Designing an antibody against Gene Transfer Agent ORFG07

The target is Gene Transfer Agent (GTA) ORFG07 from Alphaproteobacteria: MAEYDIGDLRTRAAIETSTSTDDGGGGRAVVWTKLADIWAYVRATTGSEGFVHDRLSGSVSHEIVMRHRADVTPGMRITAGTRVFEIRAVFDPDGRRRWTRCLAQERDL

The starting antibody Fv, numbered sequentially along each chain, is: VH: QVQLVQSGAEVKKPGASVKVSCKASGYTFTDYYMHWVRQAPGQGLEWVGWIDPDDGKTFYAQKFRGRVTMTRDTSISTAYMELSRLRSDDTAVYYCARVFEPGSPDVFDYWGRGTLVTVSS VL: QAVLTQPPSVSGAPGQRVTISCTGSSSLNLGEYFVHWYQQLPGTAPKLLIYGDDDRPSGVPDRFSGSKSGTSASLAITGLQAEDEADYYCQSNENGPRIAVFGGGTQLTVL

Modelled complex:
């Protein structure tokens, strides 16, 4: 249904990836590093979309679309200004390697 | 190696049309938007528009709508820009420019050498 | 109508530092957009110098740097060399990345 072009990608964002390191006290510290700056389309999921993803509904708040890239996986996050979106699922919506669609949960700071 | 090889210089009269080509090599042509940017002698850079080579979708700067047509031939990895109803102030070097990465469609990292189009009355 | 304003010219002596500013019109909030910089040597195509406000592509020396504060962006060149004599353009966008907008360009002279 929805057909994207680059003008729909109006949110300035960054993709971040994490690593875990020992914190010296028996726990793990997580360090986030920037993978890339991107333009993204960011849309809050509708109530009906939330209900469709029953087991994910409490863990998905937004759809985020960007130009296709193969290196985006669940467990990464997208930041836009002060907003942080943890990636839960990643799709190629038309199977043509043109777009990467993420389902994400916005995290409170 | 990414290369963008443009067609040779053109001399045209007012009212004519010109079609400039940009042959891409060294990457997957359909993965990257192609932009066209022109520069009149002694002047700055002026954006003309873009084409998505995958589906042929285009977007043109308002100044050029109705006179510019951008197309591509994916079988030979070549983008085209055609400008019609030429005027003397269309005299410029016309560049094709590839976007940096698919996720960065706003950044131009490879440029053709330019095609000089001269419109003389 | 979005406009990016650059000084028409700047100059510096070899070894010195120069900066080139890029300011968006009231309709273009550079805080919401990336700013990119291009170098154009005489008779050549533009070359990407800085992207994403402050990142350098491979092969660009670290004496070139970009920054953005508020609605204004800046290109800094340190250790100025004769071969840096060129035109410099900032570039941003409007309507997301759909529409590209170039600054008017800055001619750098090395004295």
């Amino acid at each position: 249904m929805a057909e994207y072009d680059i003008g729909d990608l109006r949110t300035r964002a960054a993709i971040e990836t994490s690593t875990s390191t020992d914190d010296g006290g028996g726990g793990r510290a997580v360090v986030w590093t920037k993978l890339a700056d991107i333009w993204a389309y960011v849309r809050a999921t509708t109530g009906s979309e939330g209900f469709v993803h029953d087991r994910l509904s409490g863990s998905v708040s937004h759809e985020i679309v960007m130009r296709h890239r193969a290196d985006v996986t669940p467990g990464m996050r997208i930041t836009a200004g002060t907003r942080v979106f943890e990636i839960r699922a990643v799709f190629d919506p038309d199977g043509r390697r043109r777009w990467t669609r993420c389902l994400a949960q916005e995290r409170d700071l | 190696q990414v290369q963008l090889v443009q067609s040779g210089a053109e001399v045209k009269k007012p009212g004519a049309s010109v079609k400039v080509s940009c042959k891409a090599s060294g990457y997957t042509f359909t993965d990257y938007y192609m932009h066209w940017v022109r520069q009149a002698p002694g002047q700055g850079l002026e954006w003309v528009g873009w084409i998505d080579p995958d589906d042929g979708k285009t977007f043109y700067a308002q100044k050029f709508r109705g006179r510019v047509t951008m197309t591509r031939d994916t079988s030979i990895s070549t983008a085209y820009m055609e400008l019609s109803r030429l005027r003397s102030d269309d005299t410029a070097v016309y560049y094709c420019a590839r976007v940096f990465e698919p996720g960065s469609p706003d950044v131009f990292d490879y440029w053709g050498r330019g095609t000089l189009v001269t419109v003389s009355s | 109508q979005a406009v990016l304003t650059q000084p028409p010219s700047v100059s510096g002596a070899p070894g010195q530092r120069v900066t080139i500013s890029c300011t968006g019109s009231s309709s273009l909030n550079l805080g919401e957009y990336f700013v990119h910089w291009y170098q154009q040597l005489p008779g050549t195509a533009p070359k990407l110098l800085i992207y994403g406000d402050d990142d350098r592509p491979s092969g660009v020396p670290d004496r070139f740097s970009g920054s953005k504060s508020g609605t204004s962006a800046s290109l800094a060149i340190t250790g100025l060399q004769a071969e840096d004599e060129a035109d410099y353009y900032c570039q941003s966008n409007e309507n997301g990345p759909r529409i590209a907008v170039f600054g008017g360009g800055t001619q750098l002279t090395v004295l």

Every structure and outcome here comes from prediction, not from experiment.

What happens if we combine heavy D31E with light P97Y? Heavy Asp31 only grazes target Arg67, while light Pro97, in CDR-L3, rests against target Ile6 and Trp39.

The candidate ranks far worse than the starting design, which remains the baseline. No reliable binding pose emerges. A bulky tyrosine may not fit where the compact proline sits, though the two changes cannot be judged separately.

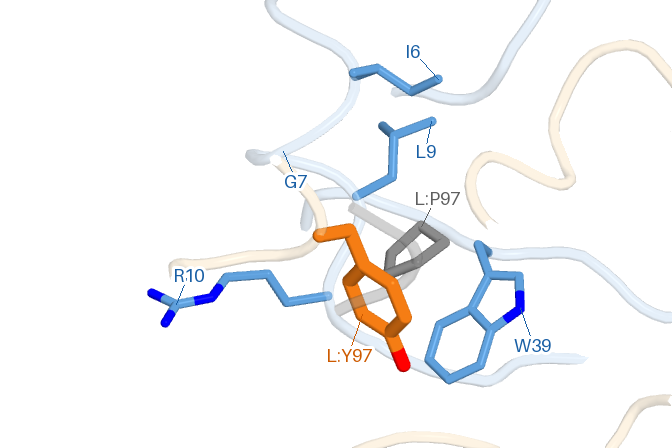
Light P97Y beside target Ile6, Gly7, Leu9, Arg10 and Trp39, with the old side chain gray, the new one orange and target residues blue. The close-ups each come from a single predicted structure, whose polar contacts are dashed; some don't hold up in repeat predictions, and the text doesn't count them.

Can hydrophobic residues replace charged ones, as in heavy D106L and light R98F? Heavy Asp106, in CDR-H3, lies against target Trp39 and hydrogen-bonds to it. Light Arg98 forms salt bridges with target Asp5 and Asp8, touches Gly7 and sits near the like charge of Arg10.

The pair is predicted to be strongly deleterious. The antibody cannot be placed with confidence, perhaps because polar interactions are lost without compensating packing.

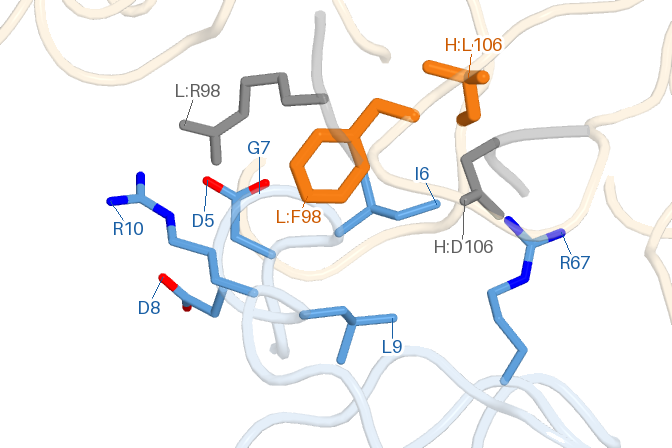
Light R98F and heavy D106L with target Asp5 through Arg10 and Arg67.

What about light F34V with light G96A? Light Phe34, in CDR-L1, lies against target Arg12, Asp37 and Trp39, and light Gly96 skims target Leu9, Arg10 and Trp39.

These changes are predicted to destabilize the complex severely, leaving its arrangement uncertain. Valine probably cannot cover the surface that the aromatic ring does, and alanine may also strain the loop.

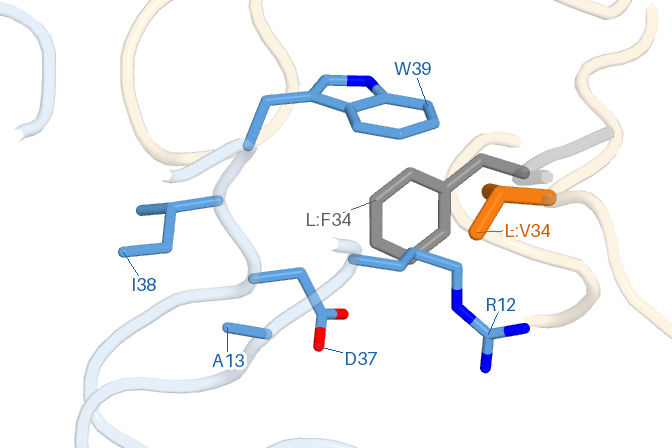
Light F34V, overlaid on the baseline pose, with target Arg12, Ala13, Asp37, Ile38 and Trp39.

How does CDR-L3 respond to light G96E, P97N and R98H together? The glycine makes only faint contact, the proline meets target Ile6 and Trp39, and the arginine pairs with target Asp5 and Asp8.

This candidate ranks far worse and has no dependable pose. Glycine and proline both have unusual backbone preferences, so replacing them together may reshape the loop.

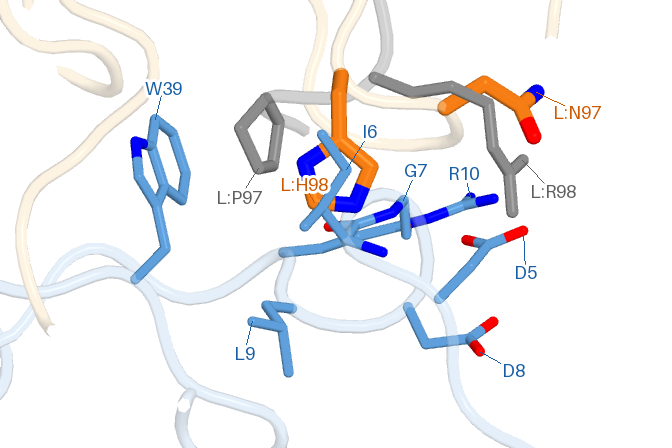
Light R98H and P97N, overlaid on the baseline pose, with target Asp5 through Arg10 and Trp39.

What comes of adding acids through heavy P102D, light G31D and light R98E? Heavy Pro102 brushes target Arg67 and His68, and light Gly31 makes a backbone hydrogen bond to target Arg12. Light Arg98 bridges to target Asp5 and Asp8, close to Arg10.

The combination ranks better and becomes the baseline. Heavy Asp102 makes a backbone hydrogen bond to target Arg69, heavy Asp31 gains one to target Arg67, and heavy Pro105 now meets target Trp39 and Arg67. There are costs: light Asp31 only grazes target Arg12, light Glu98 sits near the like charge of target Asp5, and heavy Asp55 loses its bridge to target Arg98. Better seating of CDR-H3 may outweigh these, but no single change can take the credit.

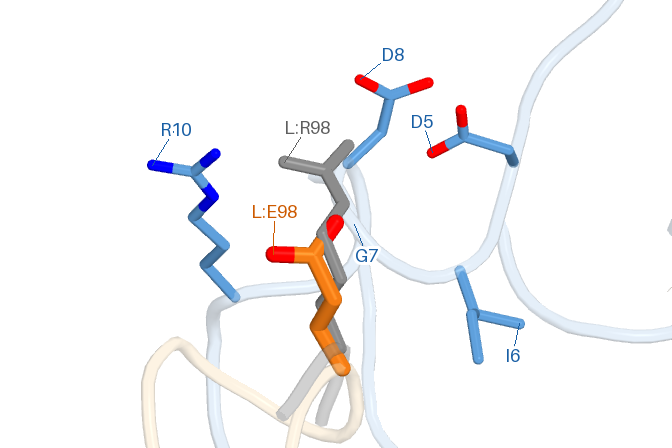
Light R98E with target Asp5, Ile6, Gly7, Asp8 and Arg10.

Where do heavy Y33D, heavy D102E and light Y33L take us? Heavy Tyr33, in CDR-H1, leans on target Ile6 and Arg67, heavy Asp102 bonds to target Arg69, and light Tyr33 touches target Trp39.

The set is predicted to be neutral and is not kept. Heavy Asp33 and Asp52 form salt bridges with target Arg67, and heavy Asp55 regains target Arg98. Light Leu33 still meets target Trp39 and adds a backbone hydrogen bond to Arg12. However, the backbone bonds from heavy positions 31 and 102 disappear, so gains and losses plausibly cancel.

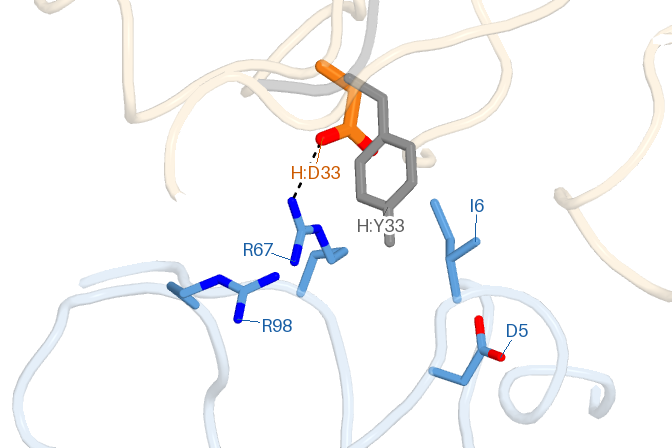
Heavy Y33D with target Asp5, Ile6, Arg67 and Arg98.

What does light N95I do alone? Light Asn95, in CDR-L3, hydrogen-bonds to target Arg10.

It is predicted to destabilize the complex greatly, and no trustworthy pose remains. Isoleucine's side chain cannot accept a hydrogen bond, which suggests that this arginine needs a polar partner.

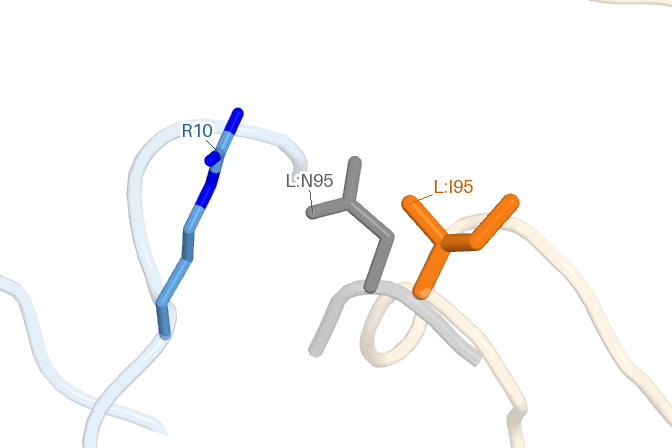
Light N95I, overlaid on the baseline pose, with target Arg10.

How do heavy D106A, light Y33E and light I99T fare? Heavy Asp106 and light Tyr33 both contact target Trp39, while light Ile99 has no consistent partner on the target.

They rank far worse, with the binding geometry unresolved. Trimming one neighbor of the tryptophan and charging another may leave its ring poorly covered.

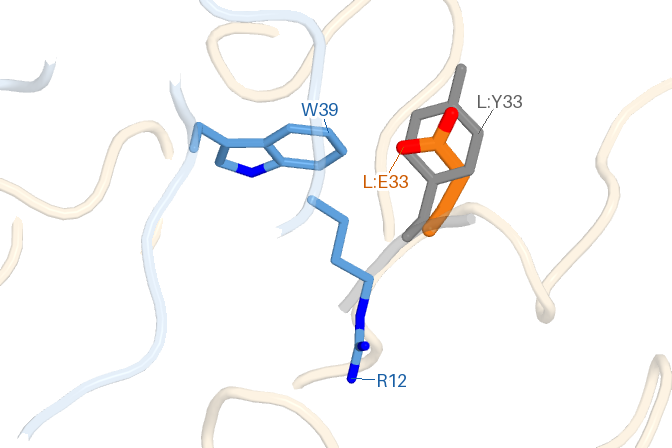
Light Y33E, overlaid on the baseline pose, with target Arg12 and Trp39.

What would you expect from heavy D54E, light D53N and light G96S? Heavy Asp54, in CDR-H2, bridges to target Arg96 and Arg98 near Glu3. Light Asp53, in CDR-L2, pairs with target Arg12, and light Gly96 skims target Leu9, Arg10 and Trp39.

Together they are predicted to be highly deleterious, and the pose becomes uncertain. A misplaced carboxylate, a lost charge or a less flexible loop could each be responsible.

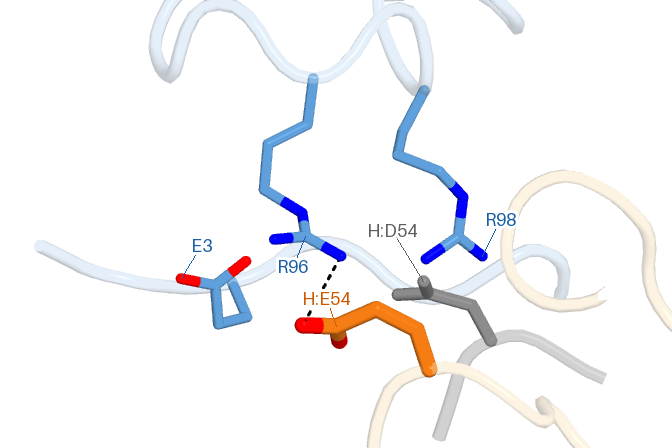
Heavy D54E with target Glu3, Arg96 and Arg98.

What if we introduce amides with light G52Q and light P97N? Light Gly52 scarcely reaches target Asp37, whereas light Pro97 nestles against target Ile6, Leu9 and Trp39.

The result ranks far worse, with no convincing placement. Asparagine probably suits that hydrophobic patch poorly, although the proline is never changed alone.

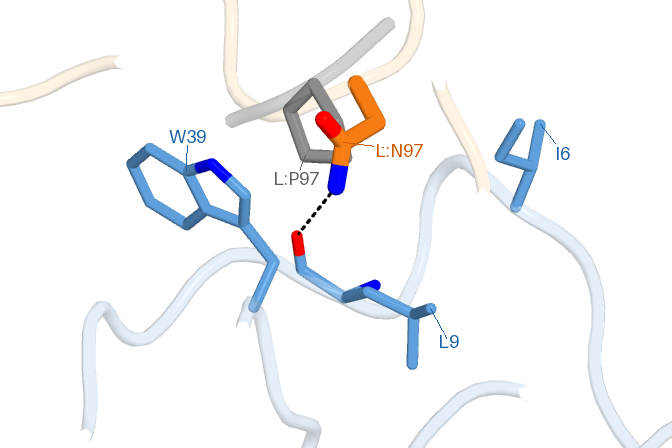
Light P97N with target Ile6, Leu9 and Trp39.

Does adding a charge through light N95D matter? The existing asparagine hydrogen-bonds to target Arg10.

The candidate ranks about the same, so the baseline stands. Light Asp95 forms a salt bridge with that arginine, while light Pro97 loses contact with target Ile6, possibly offsetting the gain.

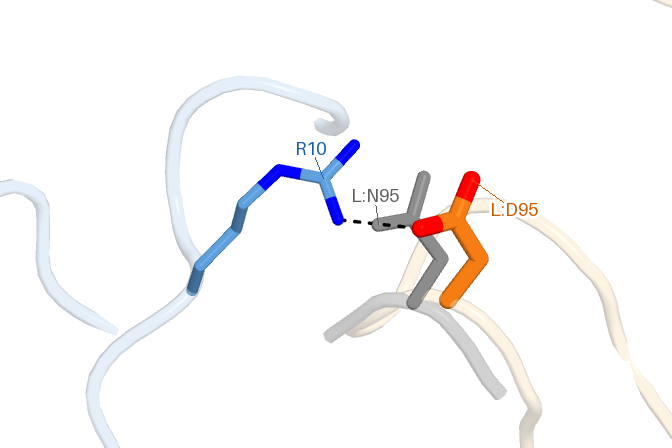
Light N95D with target Arg10.

How does CDR-H3 take heavy P105E? Heavy Pro105 sits against target Ile6, Trp39 and Arg67.

The prediction is a large destabilization, without a reliable pose. Despite the nearby arginine, a carboxylate may be costly to bury among such nonpolar neighbors.

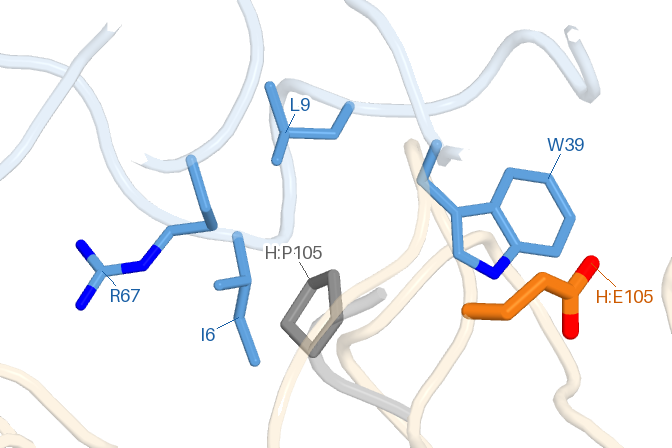
Heavy P105E, overlaid on the baseline pose, with target Ile6, Leu9, Trp39 and Arg67.

What follows from the smaller side chains of heavy Y33A and light N95S? Heavy Tyr33 covers target Ile6 and Arg67, and light Asn95 bonds to target Arg10.

This pair ranks far worse and cannot be confidently positioned. Alanine offers neither tyrosine's surface nor aspartate's charge, and serine may fall short of the arginine. Either could explain the drop.

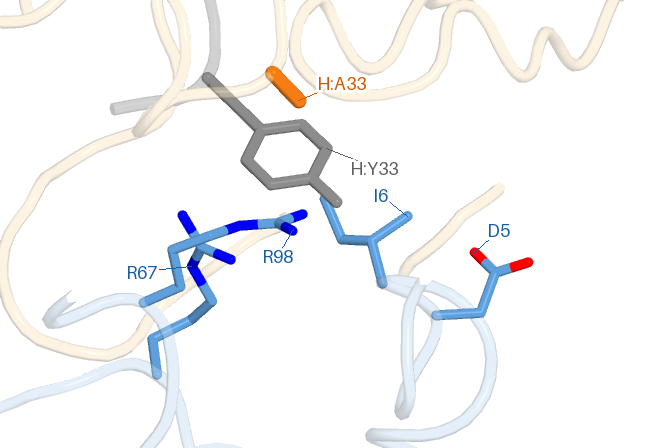
Heavy Y33A with target Asp5, Ile6, Arg67 and Arg98.

Does lengthening an acid with light D54E make a difference? Light Asp54, in CDR-L2, has only glancing contact with target Lys34.

The change is predicted to be neutral and is set aside. Glutamate likewise just brushes the lysine, suggesting a peripheral position. Added packing of heavy Trp50 on target Asp5 and light Asn95 on target Arg10 brings no clear advantage.

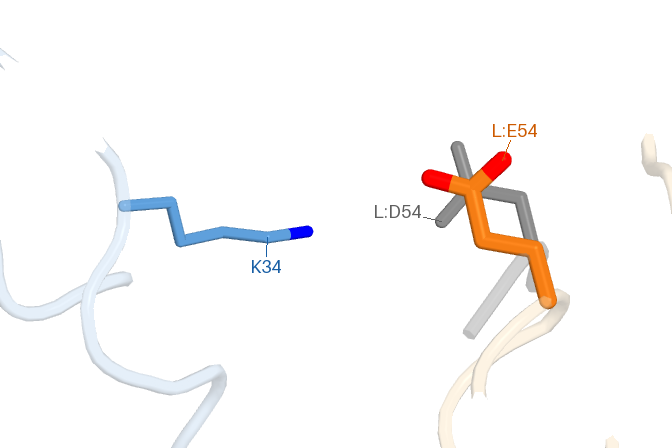
Light D54E with target Lys34.

What about heavy P105L with heavy D109M? Heavy Pro105 contacts target Ile6, Trp39 and Arg67, while heavy Asp109 makes no lasting contact with the target.

The pair is predicted to be beneficial and joins the baseline. Heavy Leu105 lies against a different patch, target Asp37 and Ile38, and heavy Met109 still has no steady partner. Leucine's nonpolar packing is a plausible cause, but methionine could act indirectly on the loop.

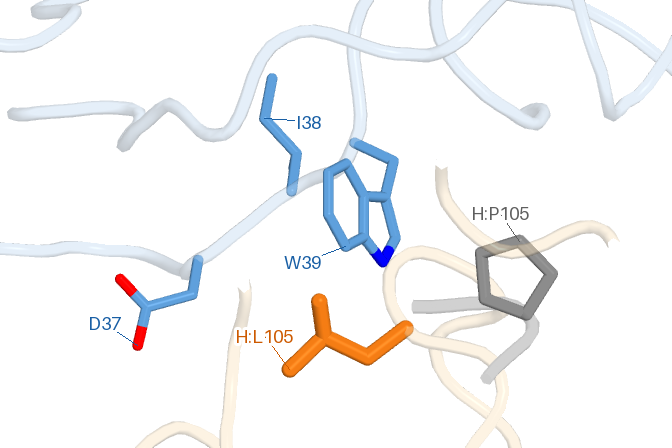
Heavy P105L, with the old binder overlaid on the new pose, beside target Asp37, Ile38 and Trp39.

How do heavy L105D, light D55N and light N95D compare? Heavy Leu105 touches target Asp37 and Ile38, light Asp55 bridges to target Lys34 near Asp37, and light Asn95 bonds to target Arg10.

They rank far worse than the baseline. Yet heavy Asp105 touches target Ile6 and bridges to Arg67, light Asp95 bridges to target Arg10, and heavy Tyr33 gains a bond to the backbone of target Ile6. These gains do not explain the fall. Since light N95D was neutral earlier, the likelier causes are burying an acid in place of leucine or losing the bridge to target Lys34.

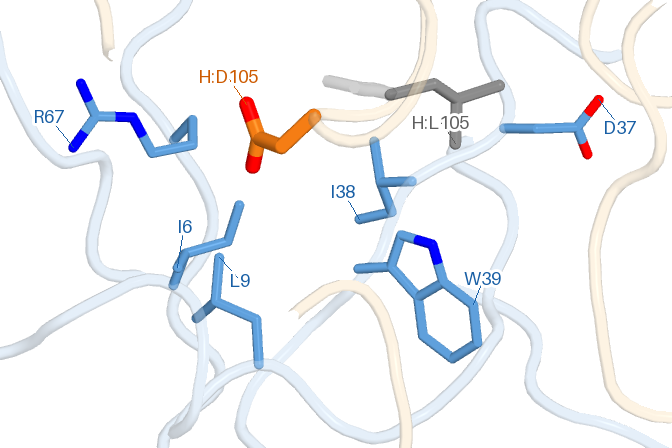
Heavy L105D with target Ile6, Leu9, Asp37, Ile38, Trp39 and Arg67.

What does one extra methylene do in heavy D106E? In the current baseline, heavy Asp106 forms a salt bridge with target Arg67.

This change is predicted to stabilize the complex and is kept. Glutamate retains the bridge and also touches target Ile6. Heavy Tyr33 gains contact with target Asp5 and a hydrogen bond to the Ile6 backbone, and heavy Thr30 makes a backbone bond to target Arg98, although light Asp55 loses its bridge to target Lys34. The longer side chain may let the heavy chain settle more snugly while preserving the charge pair.

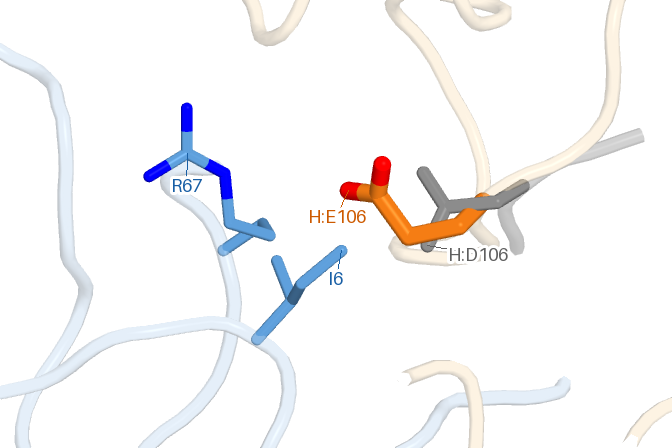
Heavy D106E with target Ile6 and Arg67.

The best design carries heavy P102D, P105L, D106E and D109M with light G31D and R98E. It ranks far better than the start, and its interface is predicted with confidence.

Its sequence is: VH: QVQLVQSGAEVKKPGASVKVSCKASGYTFTDYYMHWVRQAPGQGLEWVGWIDPDDGKTFYAQKFRGRVTMTRDTSISTAYMELSRLRSDDTAVYYCARVFEDGSLEVFMYWGRGTLVTVSS VL: QAVLTQPPSVSGAPGQRVTISCTGSSSLNLDEYFVHWYQQLPGTAPKLLIYGDDDRPSGVPDRFSGSKSGTSASLAITGLQAEDEADYYCQSNENGPEIAVFGGGTQLTVL

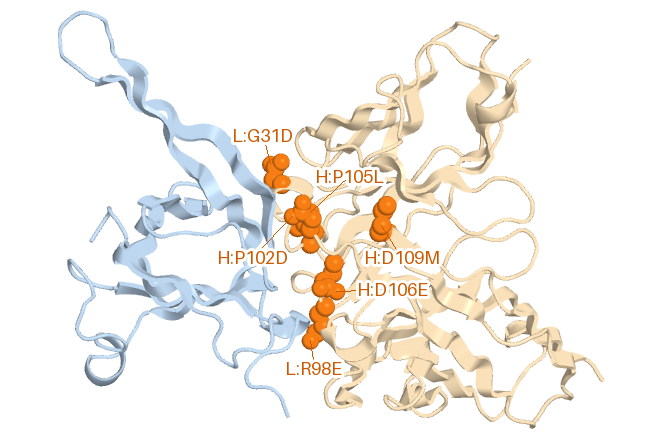
The whole final complex, with the target pale blue, the binder pale orange and side chains that differ from the start as orange spheres.

So what does this target want from a binder? The predictions favor aromatic and nonpolar cover over target Ile6, Leu9, Ile38 and Trp39, supplied by heavy Tyr33, Trp50 and Leu105 and light Tyr33, Phe34 and Pro97. Around that patch, they favor acids facing arginines: heavy Asp52 and Asp54 at target Arg98, heavy Asp54 also at target Arg96, heavy Asp102 at target Arg69, heavy Glu106 at target Arg67, and light Asp53 at target Arg12. At light position 95, either asparagine or aspartate suits target Arg10.

The predictions disfavor an acid at heavy position 105 and isoleucine at light position 95. Less directly, because those changes come in combinations, they argue against replacing light Phe34, Gly96 or Pro97, or removing the acid at heavy position 106. Extra salt bridges do not by themselves ensure a better rank, and appear most useful when the nonpolar packing is preserved.